# Editing a nanobody against a Flavobacterium response regulatory domain

The target is a response regulatory domain-containing protein from Flavobacterium.

Target sequence: MGAKHHIIVYDTTKGFSSFVKKHFGKTYPIATCTSKKKFSAAQFKSYTICFFIVNDISDLLNLVRLNTLEIPVVVGAASQILDSKIDYVKNERMFALDFSQSKEALLLQLQHYLQVLP

Starting nanobody, numbered sequentially rather than by an antibody scheme: QVQLVESGGGLVQAGGSLRLSCAVSGRTLSILFTGWFRQAPGKEREFVAGITWSRGRTYVADSAKGRFTISRDNAKNSVYLQMDSLKPEDTALYYCAAARVLRLGTVDRPSQYDYWGQGTQVTVSS

Computed backbone of the complex, before any changes:
């Protein structure tokens, strides 16, 4: 019996990746991409949902490279400045994650996206 | 699960000010974004302003920039729209809306919002 989602997490600082594995790893298969130099947009095509954390400008460039990806991408920003730059991305498959919320609220957001996205 | 109640509408002279309030109740931890829309007779529902629930980043439609300010008070679970320099063109039924899902770059689309209030009338006379 397979899980609904196969999650890939982009997070170059690793903290969010660990958080996702801790809370969802028993329910969903989870892969991580923690290196900018090993980044390949093609890698993401074999998953069903991407959680993408923007920690700096080069992460934003990698986010733009995912514009042709056909799976949903849930995007959080580590700072308010980076959050404002994400607004210029107009993609029907990209969704906001409020990364500044409490861990409880963040879990609820992630659970909701896993429930409602295809 | 989430209820929105608007208040603060009324009749005001052109150039005047009004402050609209939206009280949000229920499962508010699931809300990512709240916004104000308006609808004048014979027109489509139009985005006015919105704000992210936790960081307070604001979005204001071009027609409202410089005149309207959106803010929130998370202790009171409330969102406010301060409307200054009102014009007869601002006459409309104003709705508060909330979203659990926020597609990037689409805050102005009514279909993105899961919960809606009943609306509060704003009438601006010349």
């Amino acid at each position: 019996m397979g899980a609904k989602h196969h999650i890939i997490v982009y997070d170059t600082t690793k903290g969010f990746s660990s958080f996702v594995k801790k809370h969802f790893g028993k329910t969903y298969p989870i892969a991580t991409c923690t290196s900018k130099k090993k980044f390949s947009a093609a890698q993401f095509k074999s998953y069903t949902i991407c959680f993408f954390i923007v920690n700096d400008i080069s992460d934003l460039l990698n986010l733009v490279r995912l514009n042709t990806l056909e799976i949903p991408v849930v995007v959080g920003a580590a700072s308010q400045i980076l959050d404002s730059k994400i607004d210029y991305v107009k993609n029907e498959r990209m969704f906001a994650l409020d990364f500044s919320q409490s861990k409880e609220a963040l879990l609820l957001q992630l659970q909701h996206y896993l429930q409602v996205l295809p | 699960q989430v209820q929105l109640v608007e208040s603060g509408g009324g009749l005001v002279q052109a150039g005047g000010s009004l402050r609209l309030s939206c009280a949000v109740s229920g499962r508010t931890l699931s809300i990512l974004f709240t916004g104000w829309f308006r609808q004048a007779p014979g027109k489509e529902r139009e985005f006015v302003a919105g704000i992210t629930w936790s960081r307070g980043r604001t979005y204001v439609a071009d027609s409202a920039k410089g005149r309207f300010t959106i803010s929130r008070d998370n202790a009171k679970n409330s969102v406010y729209l301060q409307m200054d320099s009102l014009k007869p063109e601002d006459t409309a039924l104003y709705y508060c809306a909330a979203a659990r899902v926020l597609r990037l770059g689409t805050v102005d689309r009514p279909s993105q919002y899961d919960y809606w209030g009943q609306g509060t009338q704003v009438t601006v006379s010349s």

All structures here are computed rather than measured, as is every verdict on whether an edit helps, harms or preserves binding.

## A to P at position 99, R to N at position 103, G to P at position 105

The first mutant carries three edits in the binder's CDR3. A99 has no lasting contact with the target. R103 hydrogen-bonds to the backbone of target E92 and rests against F95, while G105 only grazes target D87 and K90.

Upon these edits, the complex is predicted to form far less readily, and the starting design remains the running best. The mutant has no reliable modelled position on the target. Proline restricts the backbone and lacks an amide hydrogen, so the loop may be distorted, but the loss of the arginine could matter too.

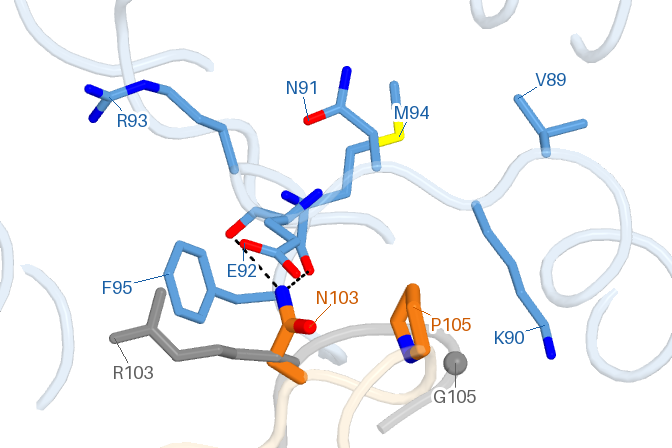
R to N at position 103 and G to P at position 105 are shown near target E92 and F95, with old side chains gray, new ones orange and target residues blue. Each close-up shows one of several predicted models, with close polar atoms joined by dashes; the description keeps to bonds found in a majority of the models.

## L to I at position 102

Binder L102, in CDR3, lies against target A96 and pairs with it backbone to backbone. Its main chain also hydrogen-bonds to target Y113.

Under this edit, predicted binding is better, and the mutant becomes the running best. I102 keeps the same contacts. Elsewhere, binder L32 reaches target H112, and binder R55 trades target A77 and S79 for D98. These shifts do not clearly explain the gain. One possibility is that isoleucine, branched at its beta carbon, favors the extended backbone needed to pair with the target's strand.

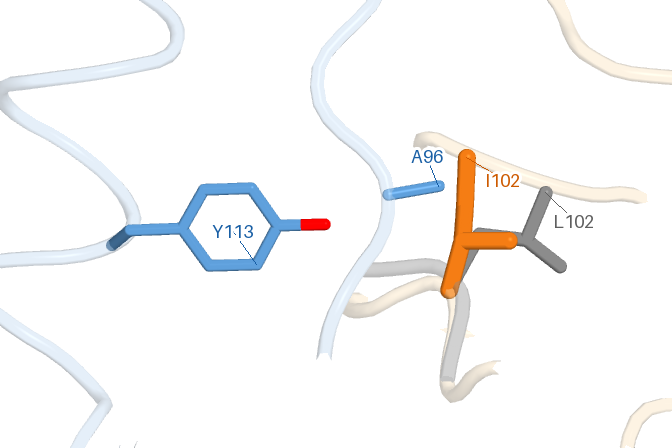
L to I at position 102 is shown with target A96 and Y113.

## G to A at position 105

Binder G105 makes only glancing contact with target D87, V89 and K90.

Against the running best, alanine likely wins on binding, and it is carried forward. The new methyl group meets target E92 and the binder shifts its pose. Binder L29 now touches target E104, L32 moves from target H112 to D98, and R55 lets go of D98. A small side chain may help by adding contact and limiting the loop's flexibility, though the gain could also come from the overall shift.

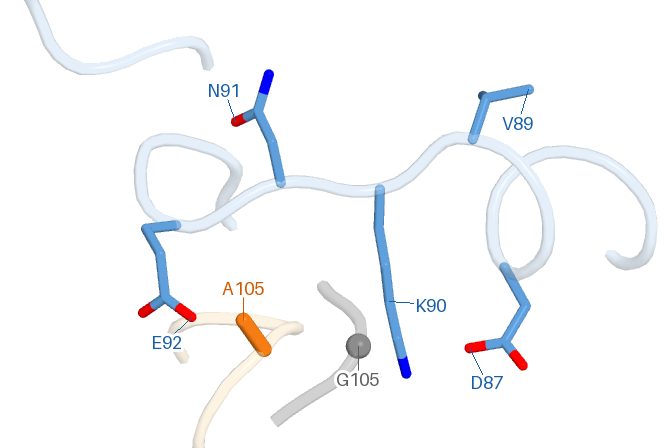
G to A at position 105 is shown with target D87, K90 and E92.

## L to Y at position 32, R to K at position 57, Y to R at position 59

Binder L32, in CDR1, touches target A96, D98, Q109 and Y113. In CDR2, R57 lies against target S84 and Y59 against target D87.

In this model, the three edits appear to leave the binder worse at binding the target, and they are set aside. Y32 retains A96 and D98 but loses Q109 and Y113. K57 forms salt bridges with target D83 and D87 and hydrogen-bonds to the D83 backbone. R59 also pairs with D87, but brings its positive charge close to target K90. That repulsion, or a poor fit of the tyrosine, may outweigh the new salt bridges; this mutant cannot separate the causes.

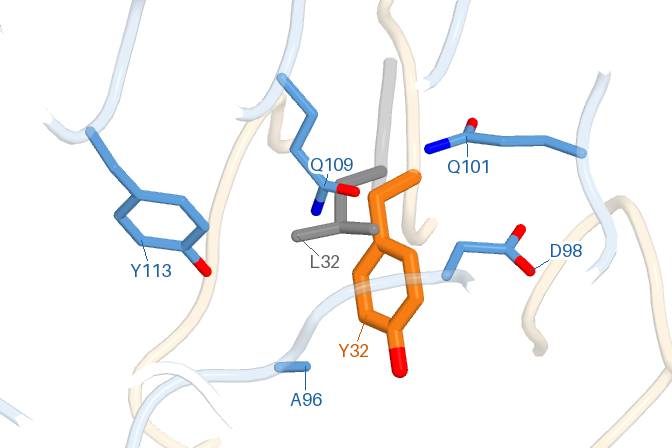
L to Y at position 32 is shown with target A96, D98, Q109 and Y113.

## L to Y at position 104

Binder L104, in CDR3, nestles against target K90, M94, F95 and A96. Its backbone hydrogen-bonds to K90 and pairs with the backbone of M94.

Here tyrosine sharply lowers predicted binding, so leucine stays. Y104 keeps those neighbors and the M94 pairing, and it reaches target I86, but the hydrogen bond to K90 is gone. This largely nonpolar site probably fits leucine better than a long, rigid ring tipped with a hydroxyl. Touching more of the target need not mean fitting it better.

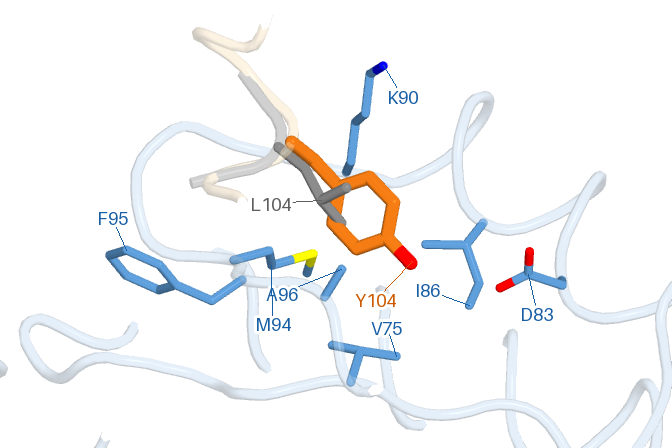
L to Y at position 104 is shown with target I86, K90, M94, F95 and A96.

## V to F at position 101

Binder V101, in CDR3, sits against H112, Y113 and V116 on a target helix.

Upon the change to phenylalanine, the modelled complex forms far less readily, and valine is retained. F101 still touches Y113 and V116, but exchanges H112 for target F95. Although aromatic neighbors can suit a ring, this one may be too bulky to sit comfortably beside the stretch of CDR3 that pairs with the target's strand.

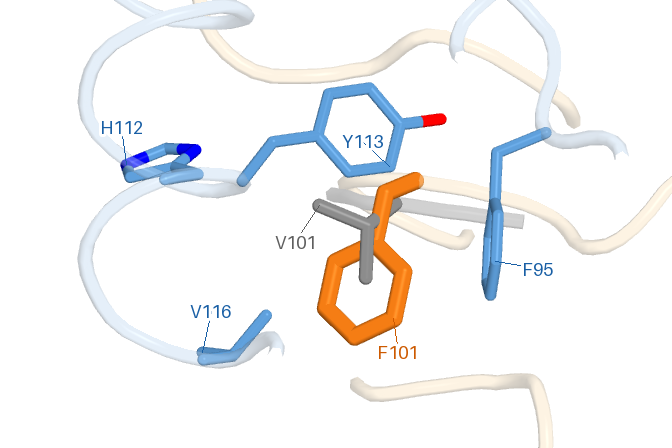
V to F at position 101 is shown with target F95, H112, Y113 and V116.

## L to I at position 32

Binder L32 bridges the target's strand and helix, contacting A96, D98, Q109 and Y113.

Under this edit, binding is predicted to be better, and I32 joins the running best. It touches only A96 and Q109, so added contact cannot explain the improvement. Isoleucine may fit the gap with less strain, or avoid pressing a nonpolar group against the charge of D98.

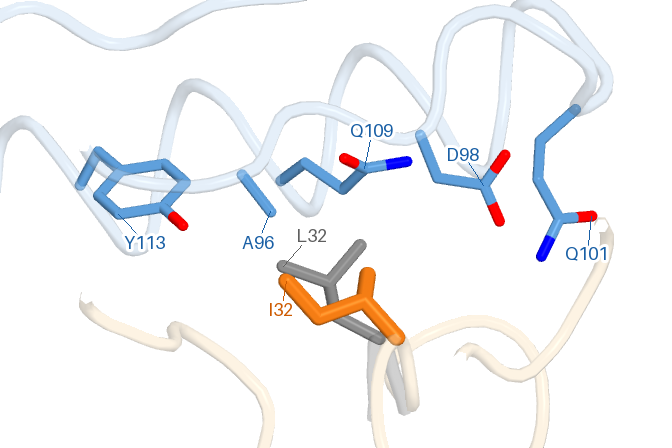
L to I at position 32 is shown with target A96, D98, Q109 and Y113.

## R to V at position 103

Binder R103 stretches along target E92 and F95 and donates a hydrogen bond to the E92 backbone.

Against the running best, valine likely loses on binding, and arginine stays. V103 touches E92, M94 and F95 but cannot make that hydrogen bond. Its binder neighbors also adjust: A105 and T106 gain contacts on the target's K90 to E92 loop, while V101 leaves target V116 and I102 loses its bond to target Y113. Arginine's long stem and polar tip seem to hold CDR3 in a better position.

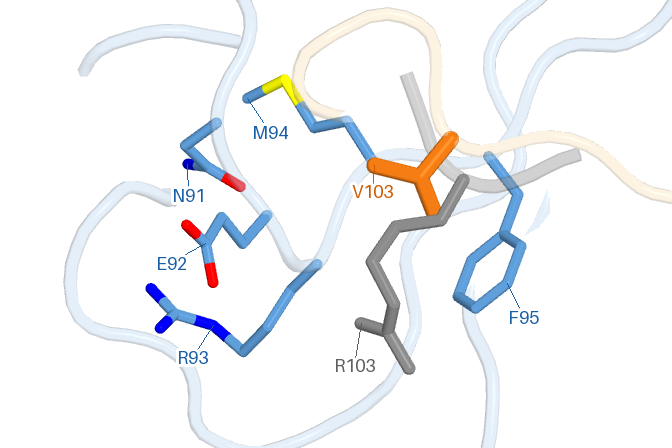
R to V at position 103 is shown with target E92, M94 and F95.

## S to Y at position 54, R to V at position 57, I to Y at position 102

In CDR2, binder S54 hydrogen-bonds to target D98 and Q101, while R57 touches target S84 and forms a salt bridge with D87. In CDR3, the backbone of I102 bonds to target A96 and Y113.

In this model, the combination appears to leave the binder much worse at binding, and none of it is kept. No trustworthy placement on the target emerges. Crowding by either tyrosine is a plausible cause, as is losing the charge at position 57, but no one edit can be singled out.

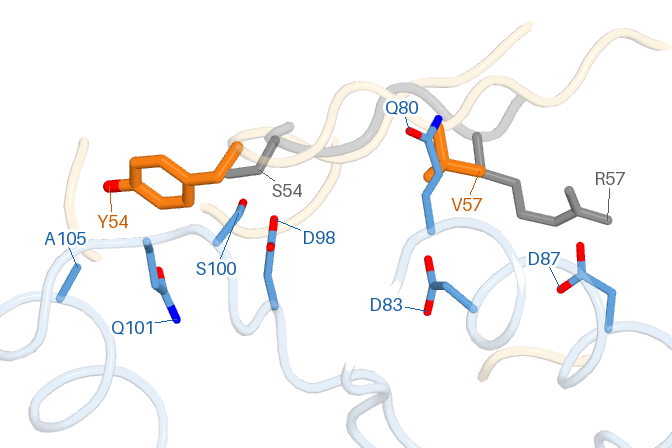
S to Y at position 54 and R to V at position 57 are shown with target D87, D98 and Q101.

## L to W at position 29

Binder L29, in CDR1, leans against E104 on a target helix.

Here tryptophan greatly lowers computed binding and is not adopted. W29 lies against target L108 instead. Over in CDR2, binder R55 loses its hydrogen bonds to the backbones of target A77 and S79, along with its salt bridge to D83. The large ring may nudge the binder enough to weaken a separate part of the interface.

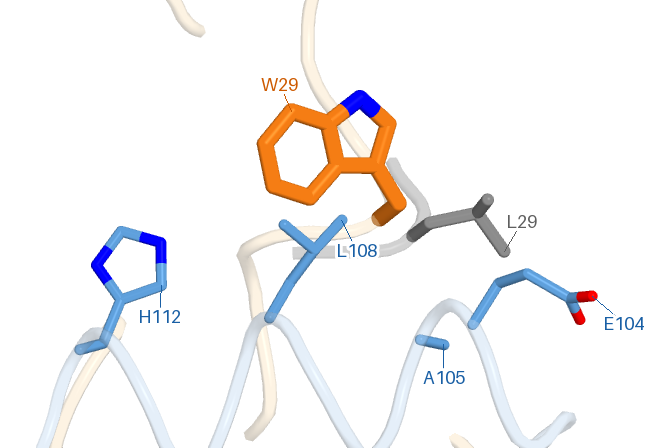
L to W at position 29 is shown with target E104 and L108.

## S to K at position 30

Binder S30, also in CDR1, only brushes target L108 and H112.

Upon this edit, the complex is expected to form far less readily, so serine remains. K30 finds no stable partner. Binder R55 loses its salt bridge to target D83, though it gains a hydrogen bond to the A78 backbone. The local contacts do not account for so large a drop; serine may help to shape CDR1.

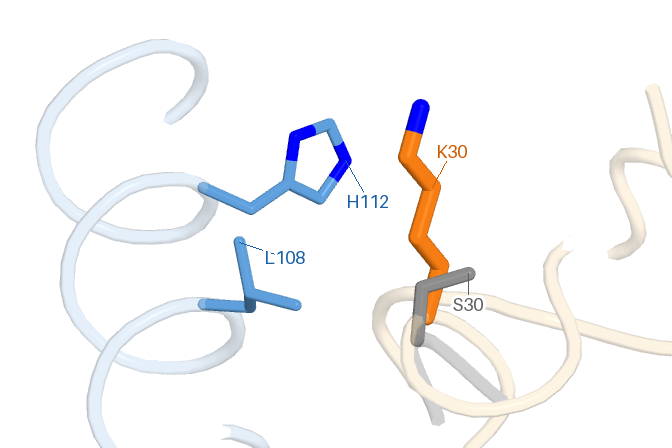
S to K at position 30 is shown with target L108 and H112.

## S to V at position 54

Binder S54 sits against target Q101 and uses its hydroxyl to hydrogen-bond to Q101 and D98.

Under this edit, predicted binding is much worse, and the running best is unchanged. V54 still touches Q101 and bonds to D98 through its backbone, but its side chain cannot hydrogen-bond. The adjacent binder R55 also loses close contact with target D83 and S100. Valine probably covers polar groups without satisfying them, which suggests that the serine hydroxyl matters.

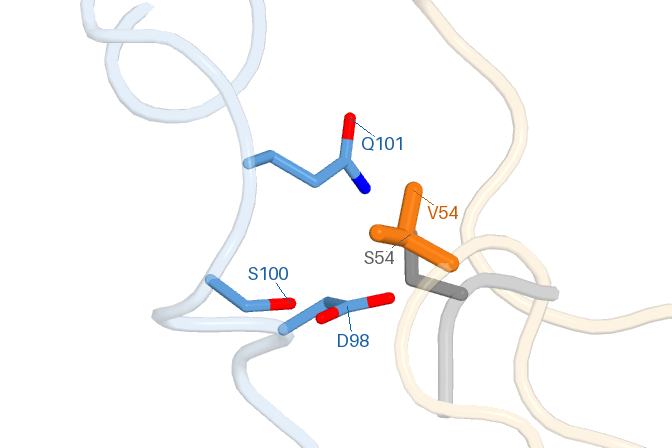
S to V at position 54 is shown with target D98, S100 and Q101.

## R to K at position 57, R to K at position 100, V to T at position 101

Binder R57 touches target S84 and forms a salt bridge with D87. In CDR3, R100 rests on target H112, and V101 contacts target H112, Y113 and V116.

Against the running best, this mutant likely wins on binding, and all three edits are carried forward. K57 keeps the D87 salt bridge and replaces the S84 contact with a hydrogen bond to the backbone of target D83. K100 stays on H112, while T101 holds H112 and Y113 but not V116.

The edits preserve charge and approximate shape, so they may refine an existing fit. None can be credited alone, especially since K57 also appears in the weaker mutant with Y32 and R59.

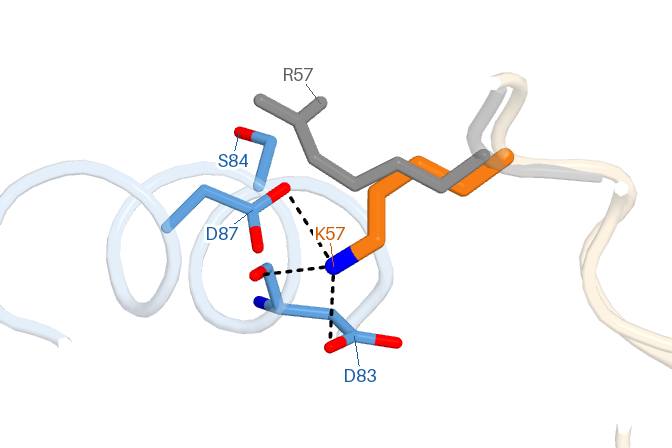
R to K at position 57 is shown with target D83, S84 and D87.

## R to D at position 55

Binder R55, in CDR2, hydrogen-bonds to the backbone of target A77, forms a salt bridge with D83 and lies along S79, Q80 and S100.

In this model, aspartate appears to leave the binder far worse at binding, and arginine is kept. D55 makes a backbone hydrogen bond to Q80, but places a negative charge near target D83 and D98. Binder K57 also loosens its contact with target D87, and binder Y59 loses its hydrogen bond to that residue. Repulsion and the loss of arginine's reach probably unsettle CDR2 on this acidic surface.

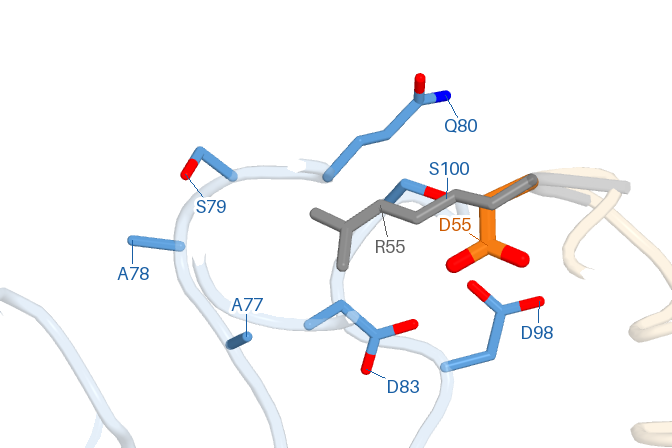
R to D at position 55 is shown with target A77, Q80, D83 and D98.

## A to S at position 105

The methyl group of binder A105 rests against target E92.

Here serine keeps predicted binding about steady, and the running best retains alanine. S105 only skims target N91 and E92. Since serine matches alanine with less contact, the earlier advantage over glycine may owe more to restraining the loop than to touching E92.

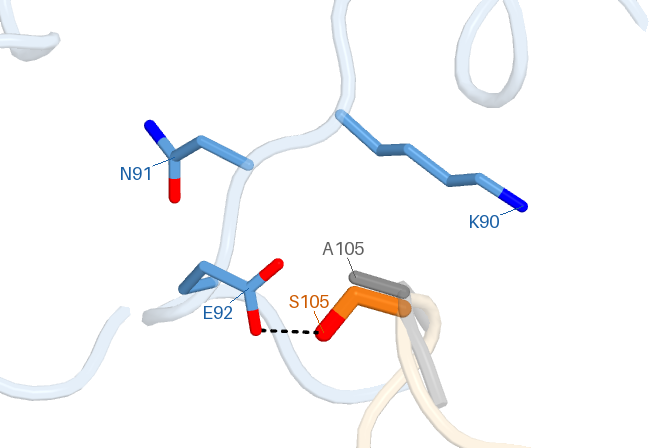
A to S at position 105 is shown with target N91 and E92.

## L to I at position 29

In the running best, binder L29 has only faint contact with target E104, A105 and L108.

Upon the change to isoleucine, the modelled complex forms about as readily, and leucine stays. I29 sits more snugly against the same residues, with no evident benefit. This position seems to accept either medium aliphatic side chain, although not the bulk of tryptophan.

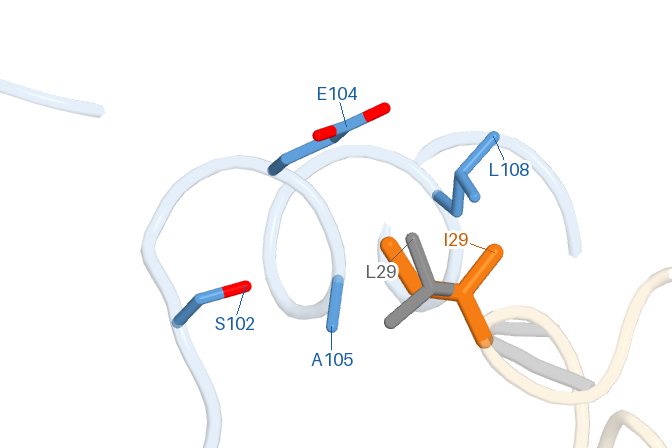
L to I at position 29 is shown with target E104, A105 and L108.

## The final design and what the target favors

The overall best is the mutant that introduces K57, K100 and T101, which also inherits I32, I102 and A105. It is predicted to bind far better than the starting design, and its interface is modelled with confidence.

Final sequence: QVQLVESGGGLVQAGGSLRLSCAVSGRTLSIIFTGWFRQAPGKEREFVAGITWSRGKTYVADSAKGRFTISRDNAKNSVYLQMDSLKPEDTALYYCAAAKTIRLATVDRPSQYDYWGQGTQVTVSS

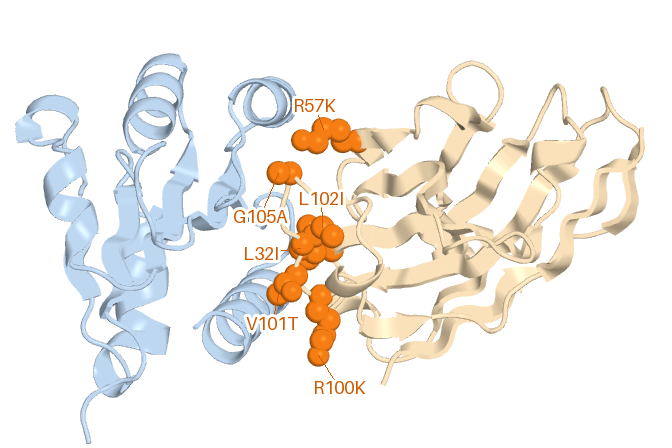
The whole final complex is shown with the target pale blue, the binder pale orange and the side chains that differ from the start as orange spheres.

The predictions favor a CDR3 whose backbone pairs with target M94 and A96, with isoleucine at binder position 102 and leucine at 104. Between them, position 103 is best served by a long hydrogen-bond donor, arginine, reaching the backbone of target E92. Position 105 prefers a small side chain to none. Facing the target helix, the favored binder has a compact valine or threonine at 101, a basic residue at 100 and isoleucine at 32.

In CDR2, the predictions favor positive charges at positions 55 and 57 opposite target D83 and D87, and serine at 54 to hydrogen-bond with target D98 and Q101. Binder Y59 adds a hydrogen bond to D87.

They disfavor aromatic bulk at binder positions 29, 101 and 104, lysine at 30, valine at 54 or 103, and a negative charge at 55. Prolines in CDR3 and a positive charge near target K90 also warrant caution, though each appears only alongside other edits. Overall, the modelled gains come from small refinements of shape that preserve the backbone pairing and the complementary charges.